# Fitting a nanobody to the exposed strands of a PqqD family protein

A site that mixes hydrophobic side chains, acidic groups and exposed strand backbone poses a chemical problem: a binder must cover the greasy parts without leaving polar groups buried and unpaired. A nanobody (VHH) faced such a site on a PqqD family protein from Actinomycetes. All structures and outcomes were computed rather than measured, with each effect judged by comparing predicted interfaces.

Target sequence: MSLLQLGNDAILDTTDGVGIILDTREGVYFQLNPTATLMVQTAMTCETEAEALRQLEQRIDASPEQLRAGLTKLIGQLTEHRLLARTDAAR

Starting nanobody: EVQLVESGGGLVQPGRSLTLSCAASGFTVSELLMGWYRQAPGKQRELVAAIVGGHIYYADSVKGRFTISRDNAKNSIYLQMNSLRPEDTALYYCAAGESGSVDHYWGQGTQVTVSS

A model of the two together, with the target as the first chain:
């Protein structure tokens, strides 16, 4: 199970390095800067925060504290906008 | 003032084509998510196609048959609908959305009826 899973109605498109998440149910989009795009991609392939941070440290010139804060903020924003997978009880 | 004006709807036979147009004023179509939605009687409104920046989305039910396009010079978007089916019968709306917003600007809609 990956650290980050998009909901069934959310689509990530990273064409030409520009990331966009489209919520196809509400017709809303979120444009991601290059760092946020990499964080989403990394979190979708990792099982743990620690694994994701280790990979991000190899690709982004930022302190571990900055990377953790950024990842936490990103996941929080995606959760707030209902872009992540959820259980049946979360209706 | 933001306005979206759809045109091009009509009555057509199954298998034929129509082109819908949406002229926008009060904003630039290349700066927002532009989309085509449709609503058949008794059904929920659904997103059919969307374009934002260089990204294009189509609902599975219309992939390969419908094409969305944007003409920045005319500040307009279009929906080319080929191989129309009776289930495509609906009121079609043009809509514009700002990044991160669930509130959209909506046109009045244009009726498409596909019937023998």
């Amino acid at each position: 199970m990956s650290l980050l899973q998009l909901g069934n109605d959310a689509i990530l498109d990273t064409t030409d390095g520009v990331g966009i998440i489209l919520d196809t149910r509400e017709g809303v989009y979120f444009q991601l800067n290059p760092t946020a795009t990499l964080m989403v991609q990394t979190a979708m392939t990792c099982e743990t925060e620690a694994e994701a941070l280790r990979q991000l440290e190899q690709r982004i010139d930022a302190s571990p504290e900055q990377l953790r804060a950024g990842l936490t903020k990103l996941i929080g924003q995606l959760t707030e906008h209902r872009l992540l997978a959820r259980t049946d009880a979360a209706r | 003032e933001v306005q979206l004006v759809e045109s091009g709807g009509g009555l057509v036979q199954p298998g034929r084509s129509l082109t819908l147009s949406c002229a926008a004023s009060g904003f630039t179509v290349s700066e927002l998510l532009m989309g085509w939605y449709r609503q058949a009687p008794g059904k929920q409104r659904e997103l059919v196609a969307a374009i934002v920046g260089g990204h294009i989305y189509y609902a599975d039910s219309v992939k390969g048959r419908f094409t969305i396009s944007r003409d920045n010079a005319k500040n307009s978007i279009y929906l080319q609908m080929n191989s129309l089916r009776p289930e495509d019968t609906a009121l079609y709306y043009c809509a514009a959305g700002e990044s991160g917003s669930v509130d959209h600007y909506w046109g009045q809609g244009t009726q498409v009826t596909v019937s023998s």

Numbering ran sequentially along each chain, not by an antibody scheme. In the starting model, the binder's CDR2 lay across target Ile11, Asp13, Ile20 and Leu22. Its CDR3 followed target Gly27 to Tyr29, with binder Gly100 making a backbone-to-backbone hydrogen bond to that tyrosine. Each round edited the working design, meaning the best nanobody so far.

## The loops around target Tyr29

Round 1 tried His55→Asn/Ser99→Met, which scored below the starting nanobody. In CDR2, His55 had hydrogen-bonded to target Asp13 and rested against Thr15 and Ile20, while Ser99 in CDR3 had touched target Tyr29. The variant could not be placed reliably, so its own contacts were unknown.

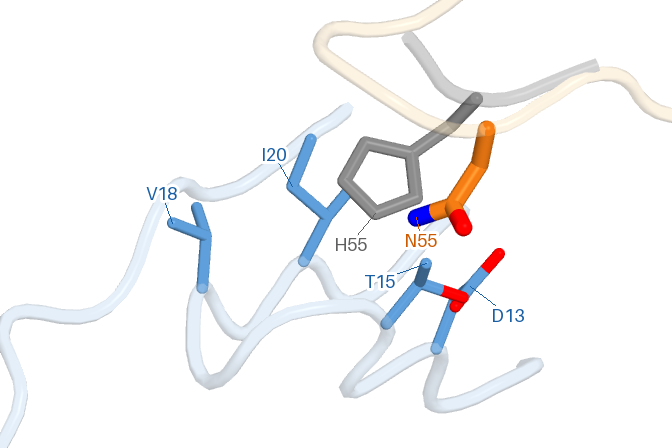
His55→Asn is overlaid on the earlier pose near target Asp13, Thr15 and Ile20, with the old side chain gray, the new one orange and target residues blue. These views use one predicted model apiece and draw its polar contacts as dashes; some don't hold up in repeat predictions, and the text doesn't count them.

With Glu31→Tyr/Gly97→Asp in round 2, the modelled interaction got weaker. Glu31 in CDR1 and Gly97 in CDR3 had only grazed target Tyr29, and no dependable pose emerged to explain the decline.

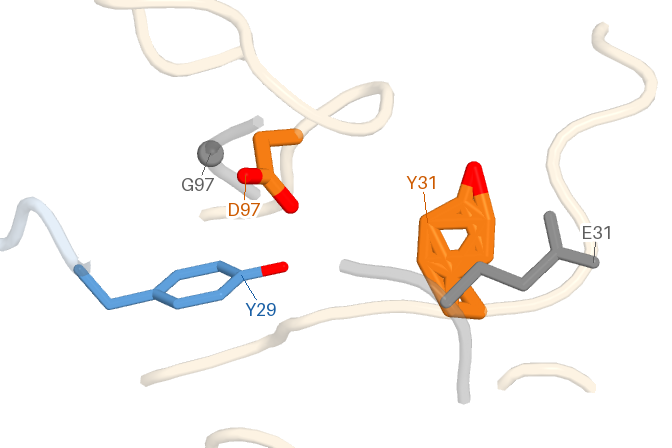
Glu31→Tyr/Gly97→Asp is overlaid on the earlier pose beside target Tyr29.

In round 3, Leu32→Tyr/Tyr57→Trp left predicted affinity about the same and was not kept. Leu32 in CDR1 had hardly reached target Tyr29, whereas Tyr57 in CDR2 had covered target Ile11, Leu22 and Thr24. Tryptophan might have offered similar aromatic cover, but the variant's placement was uncertain.

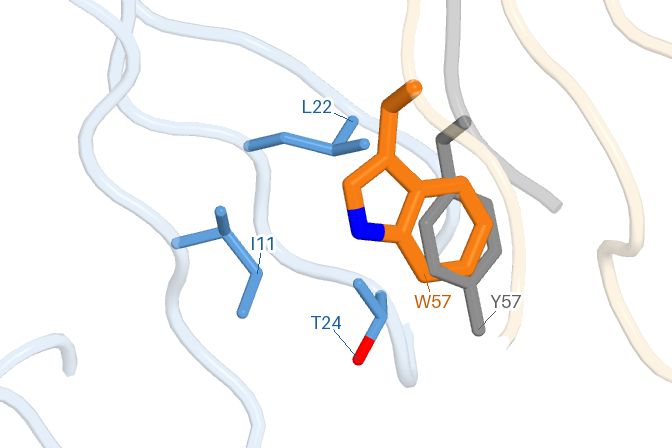
Tyr57→Trp is shown with target Ile11, Leu22 and Thr24.

Leu33→Tyr/His55→Asp, in round 4, gave a poorer predicted binder. Leu33 in CDR1 had leaned on target Tyr29, and binder His55 had bonded to target Asp13. An aspartate there may have been repelled, although no trustworthy pose was available to check this.

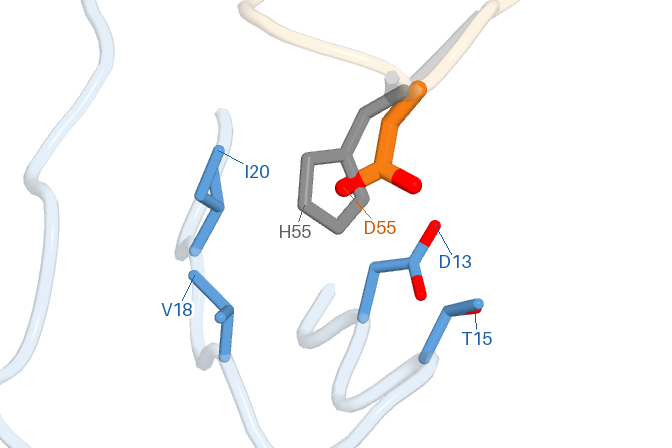
His55→Asp is overlaid on the earlier pose near target Asp13, Thr15 and Ile20.

Round 5 introduced Leu33→Phe/Ser99→Tyr and underperformed in silico. Both original residues had touched target Tyr29, so two added rings may have crowded it, but the new arrangement remained unresolved. The starting nanobody was still the working design.

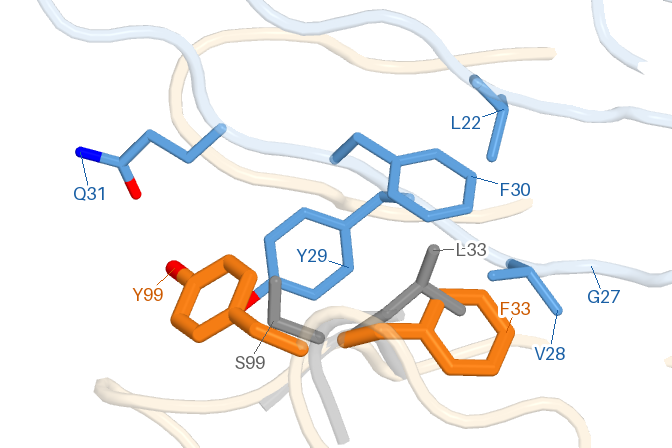
Leu33→Phe/Ser99→Tyr is overlaid on the earlier pose by target Leu22 and Gly27 through Gln31.

## CDR3 and CDR2 along the target strands

In round 6, Glu98→Arg/Val102→Tyr increased predicted affinity, and both CDR3 edits entered the working design. Position 98 merely brushed target Tyr29 before and after. Val102 had contacted target Val28, and the longer tyrosine reached Glu26 as well. That wider coverage was a plausible cause, though arginine's charge may also have suited the acidic site.

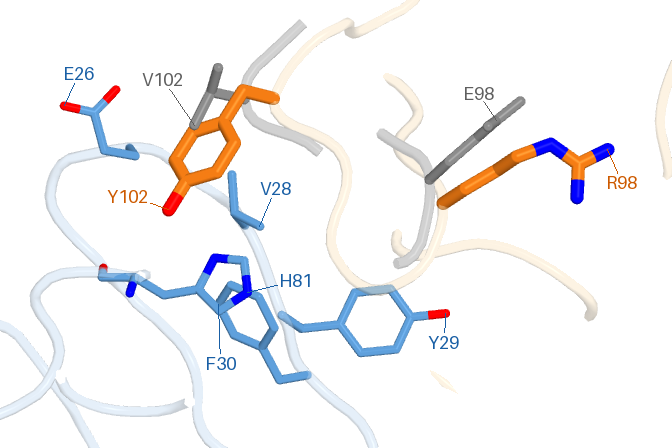
Glu98→Arg/Val102→Tyr is shown with target Glu26, Val28, Tyr29, Phe30 and His81.

Round 7 brought Ile56→Val/Tyr57→Glu, which scored far below the working design. Binder Ile56 had scarcely met target Asp13, but Tyr57 had covered target Ile11, Leu22 and Thr24. Burying a carboxylate on that largely nonpolar patch was probably costly, although the variant lacked a reliable pose.

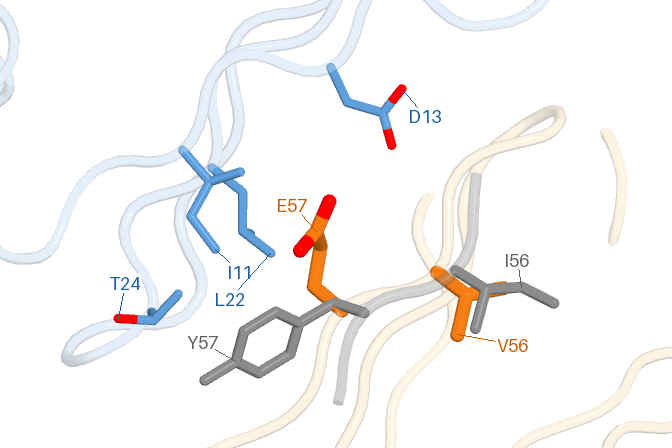
Ile56→Val/Tyr57→Glu is shown with target Ile11, Asp13, Leu22 and Thr24.

After His55→Tyr/Tyr102→Val in round 8, predicted affinity decreased. Binder Tyr55 still touched target Asp13 but lacked histidine's hydrogen bonds to that residue and the Val18 backbone. Binder Val102 gave up target Glu26, so either edit could have been responsible.

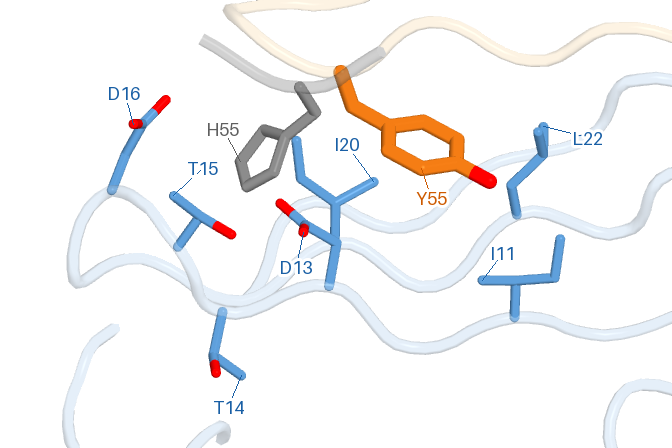
His55→Tyr is shown among target Asp13, Thr14, Thr15 and Ile20.

Round 9 tested Gly97→Val/Ser99→Asp, and the modelled interaction got much stronger. Where glycine had only skimmed target Tyr29, valine supplied a small hydrophobic side chain against Val28. Binder Asp99 kept serine's hydrogen bonds to target Tyr29 and the Gln31 backbone and added packing against Gln31. Binder Tyr102 also reached target Phe30. Together the edits appeared to seat CDR3 more snugly, and both were carried forward.

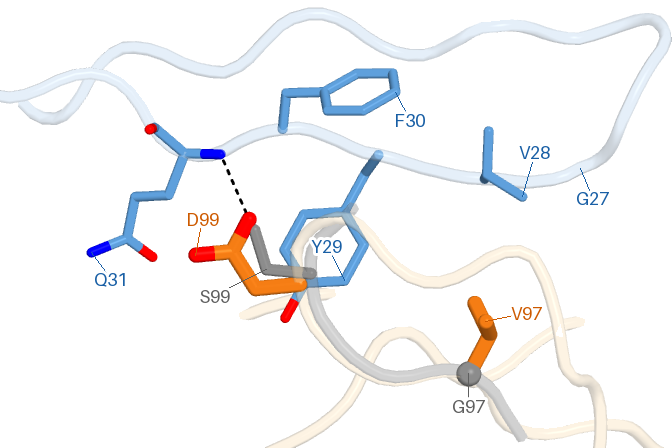
Gly97→Val/Ser99→Asp is shown along target Gly27 through Gln31.

## Aromatic and polar contacts across the site

Tyr57→Phe/Tyr102→Lys made a far poorer predicted binder in round 10. Binder Phe57 kept target Ile11 and Leu22 but exchanged Thr24 for Asp13 and Ile20. Binder Tyr102 had spanned target Glu26, Val28 and Phe30 and hydrogen-bonded to His81, whereas lysine retained only Val28. Among other shifts, binder Val97 moved from target Val28 to Tyr29. Losing the ring at 102 seemed the likelier cost, but neither edit was tested alone.

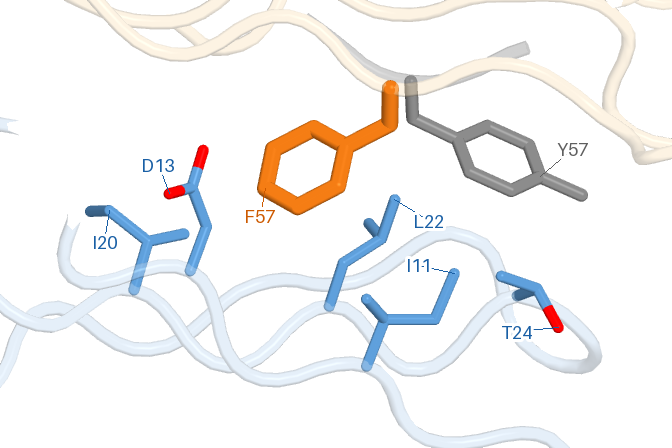
Tyr57→Phe is shown with target Ile11, Asp13, Ile20, Leu22 and Thr24.

In round 11, His55→Arg/Tyr102→Val sharply decreased predicted affinity. Arginine replaced histidine's hydrogen bond to target Asp13 with salt bridges to Asp13 and Asp16, but lost Thr14 and Thr15. Valine left only a faint touch on target Val28 in place of tyrosine's network. The new charge pairs apparently could not offset these losses.

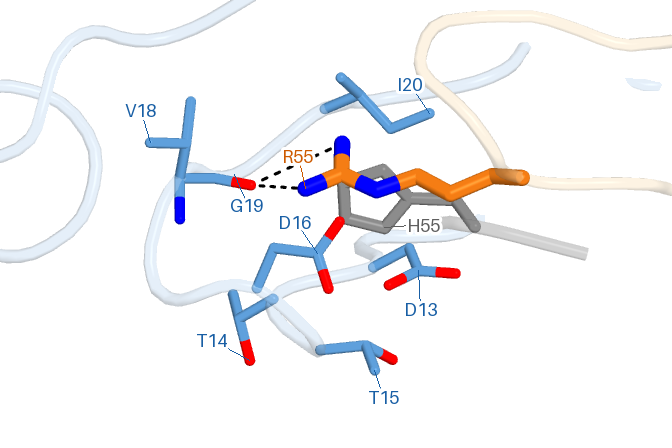
His55→Arg is shown with target Asp13, Asp16, Val18 and Ile20.

Round 12, Leu33→Asp/Arg98→Tyr, underperformed by a wide margin in silico. Binder Arg98 had been peripheral, while Leu33 had sat against target Tyr29. No credible pose resulted, but a charged group was plausibly a poor substitute for leucine beside that ring.

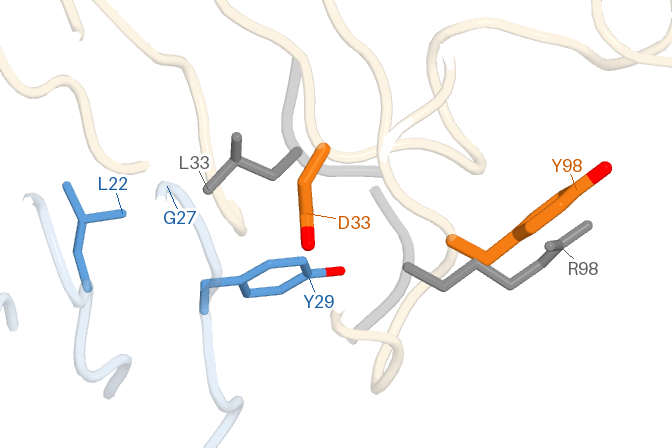
Leu33→Asp/Arg98→Tyr is overlaid on the earlier pose near target Leu22, Gly27 and Tyr29.

His55→Arg/Val97→Thr scored below the working design in round 13. Arginine again formed salt bridges with target Asp13 and Asp16. Threonine, shaped like valine but more polar, loosened the contact with target Val28. Since round 11 shared the arginine and fell further, removing Tyr102 seemed costlier than this edit at 97.

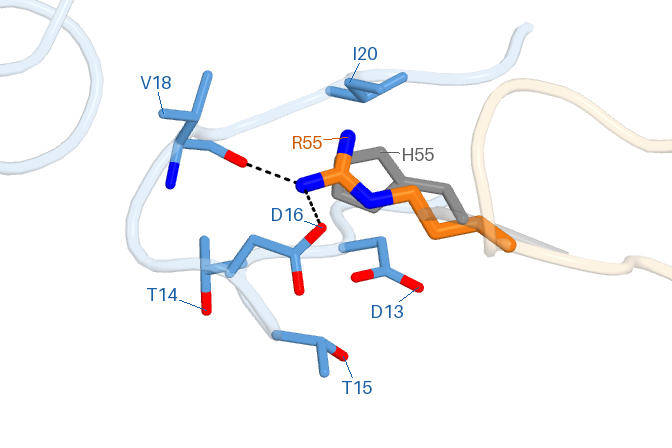
His55→Arg is shown beside target Asp13 through Asp16, Val18 and Ile20.

Round 14 paired Gly54→Ile/Tyr102→Ser, and the modelled interaction weakened. In CDR2, isoleucine settled against target Thr15 and Asp16, which glycine had hardly reached. Serine offered a hydroxyl but lost tyrosine's packing and its bond to target His81, suggesting that position 102 needed the ring's length and surface.

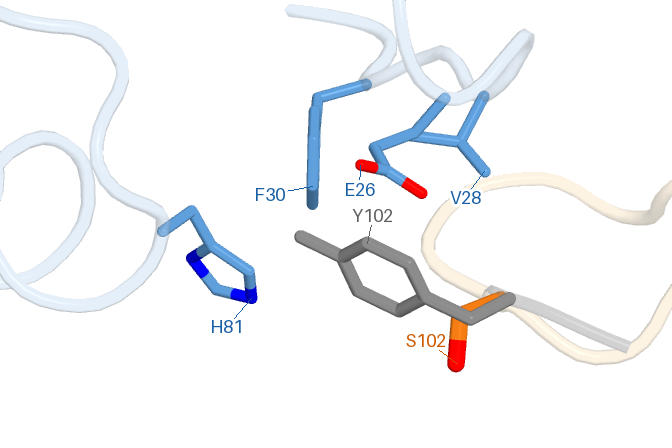
Tyr102→Ser is shown with target Glu26, Val28, Phe30 and His81.

With Arg98→Glu/Asp99→Phe in round 15, predicted affinity fell steeply. Binder position 98 stayed at the fringe of target Tyr29. Phenylalanine gained contact with target Phe30 but forfeited aspartate's hydrogen bond to the Gln31 backbone. The missing bond, the added bulk or the charge reversal at 98 could each have contributed.

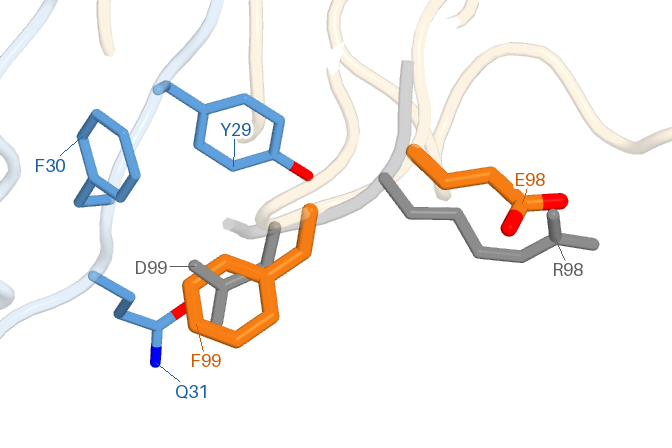
Arg98→Glu/Asp99→Phe is shown with target Tyr29, Phe30 and Gln31.

## The CDR1 and CDR2 surface

In round 16, Leu32→Thr/Leu33→His scored far below the working design. Binder Leu32 had only grazed target Tyr29, while Leu33 had pressed against it. Like the other variants at 33, this one could not be positioned with confidence, hinting that leucine's aliphatic shape mattered.

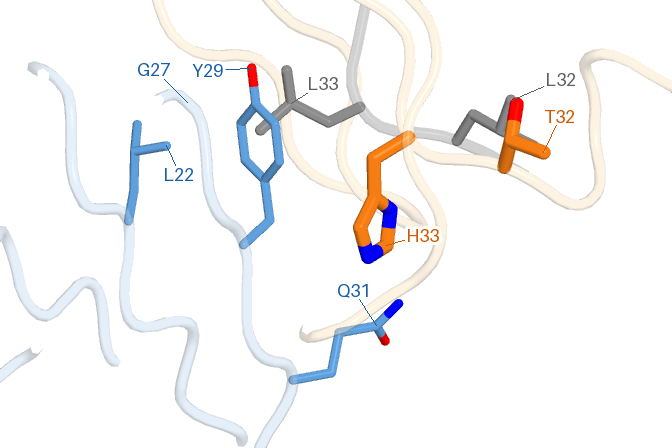
Leu32→Thr/Leu33→His is overlaid on the earlier pose near target Leu22, Tyr29 and Gln31.

Round 17 tried Gly54→Ser/His55→Leu, which outperformed the working design in silico and replaced it. Unlike glycine, serine lay firmly against target Thr15 and hydrogen-bonded to Asp16. Leucine surrendered histidine's hydrogen bonds and rested on target Asp13 and Leu22. Elsewhere, binder Leu33 gained target Leu22 and Val28, and binder Val52 gained target Ile20. The pair may have divided the work, with serine serving the acidic loop and leucine extending the hydrophobic cover.

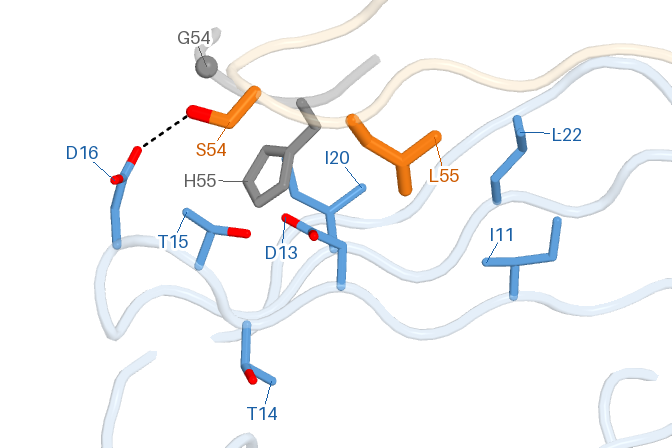
Gly54→Ser/His55→Leu is shown with target Asp13, Thr15, Asp16, Ile20 and Leu22.

## The whole interface

The best design carried Gly54→Ser/His55→Leu/Gly97→Val/Glu98→Arg/Ser99→Asp/Val102→Tyr. It was a far better predicted binder than the start, with a confidently modelled interface.

Final nanobody: EVQLVESGGGLVQPGRSLTLSCAASGFTVSELLMGWYRQAPGKQRELVAAIVGSLIYYADSVKGRFTISRDNAKNSIYLQMNSLRPEDTALYYCAAVRDGSYDHYWGQGTQVTVSS

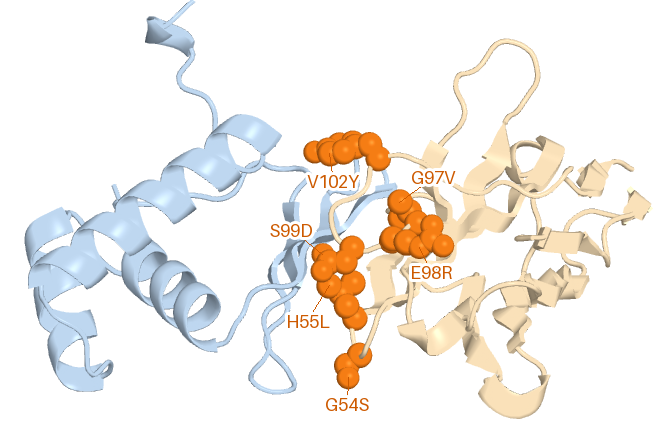
The final complex is shown with the target pale blue, the binder pale orange and side chains that differ from the start as orange spheres.

Because edits came in pairs, individual preferences remained inferences. In CDR3, the predictions favored a close fit around the backbone bond between binder Gly100 and target Tyr29. That meant a small hydrophobic Val97 on target Val28, a short polar Asp99 at target Gln31, and Tyr102 stretching across target Glu26, Val28, Phe30 and His81. Binder Tyr37 and His104 added hydrogen bonds to the backbone of target Gly27.

In the other loops, the predictions favored aliphatic Leu33 against target Tyr29, aromatic Tyr57 over target Ile11 and Leu22, and the small hydrogen-bond donor Ser54 paired with nonpolar Leu55. They disfavored variants that replaced Leu33 or Tyr102, or that put a bulky residue at 99, a polar one at 97 or an acid at 57. Variants with arginine at 55 also scored lower, despite their salt bridges to the target's aspartates.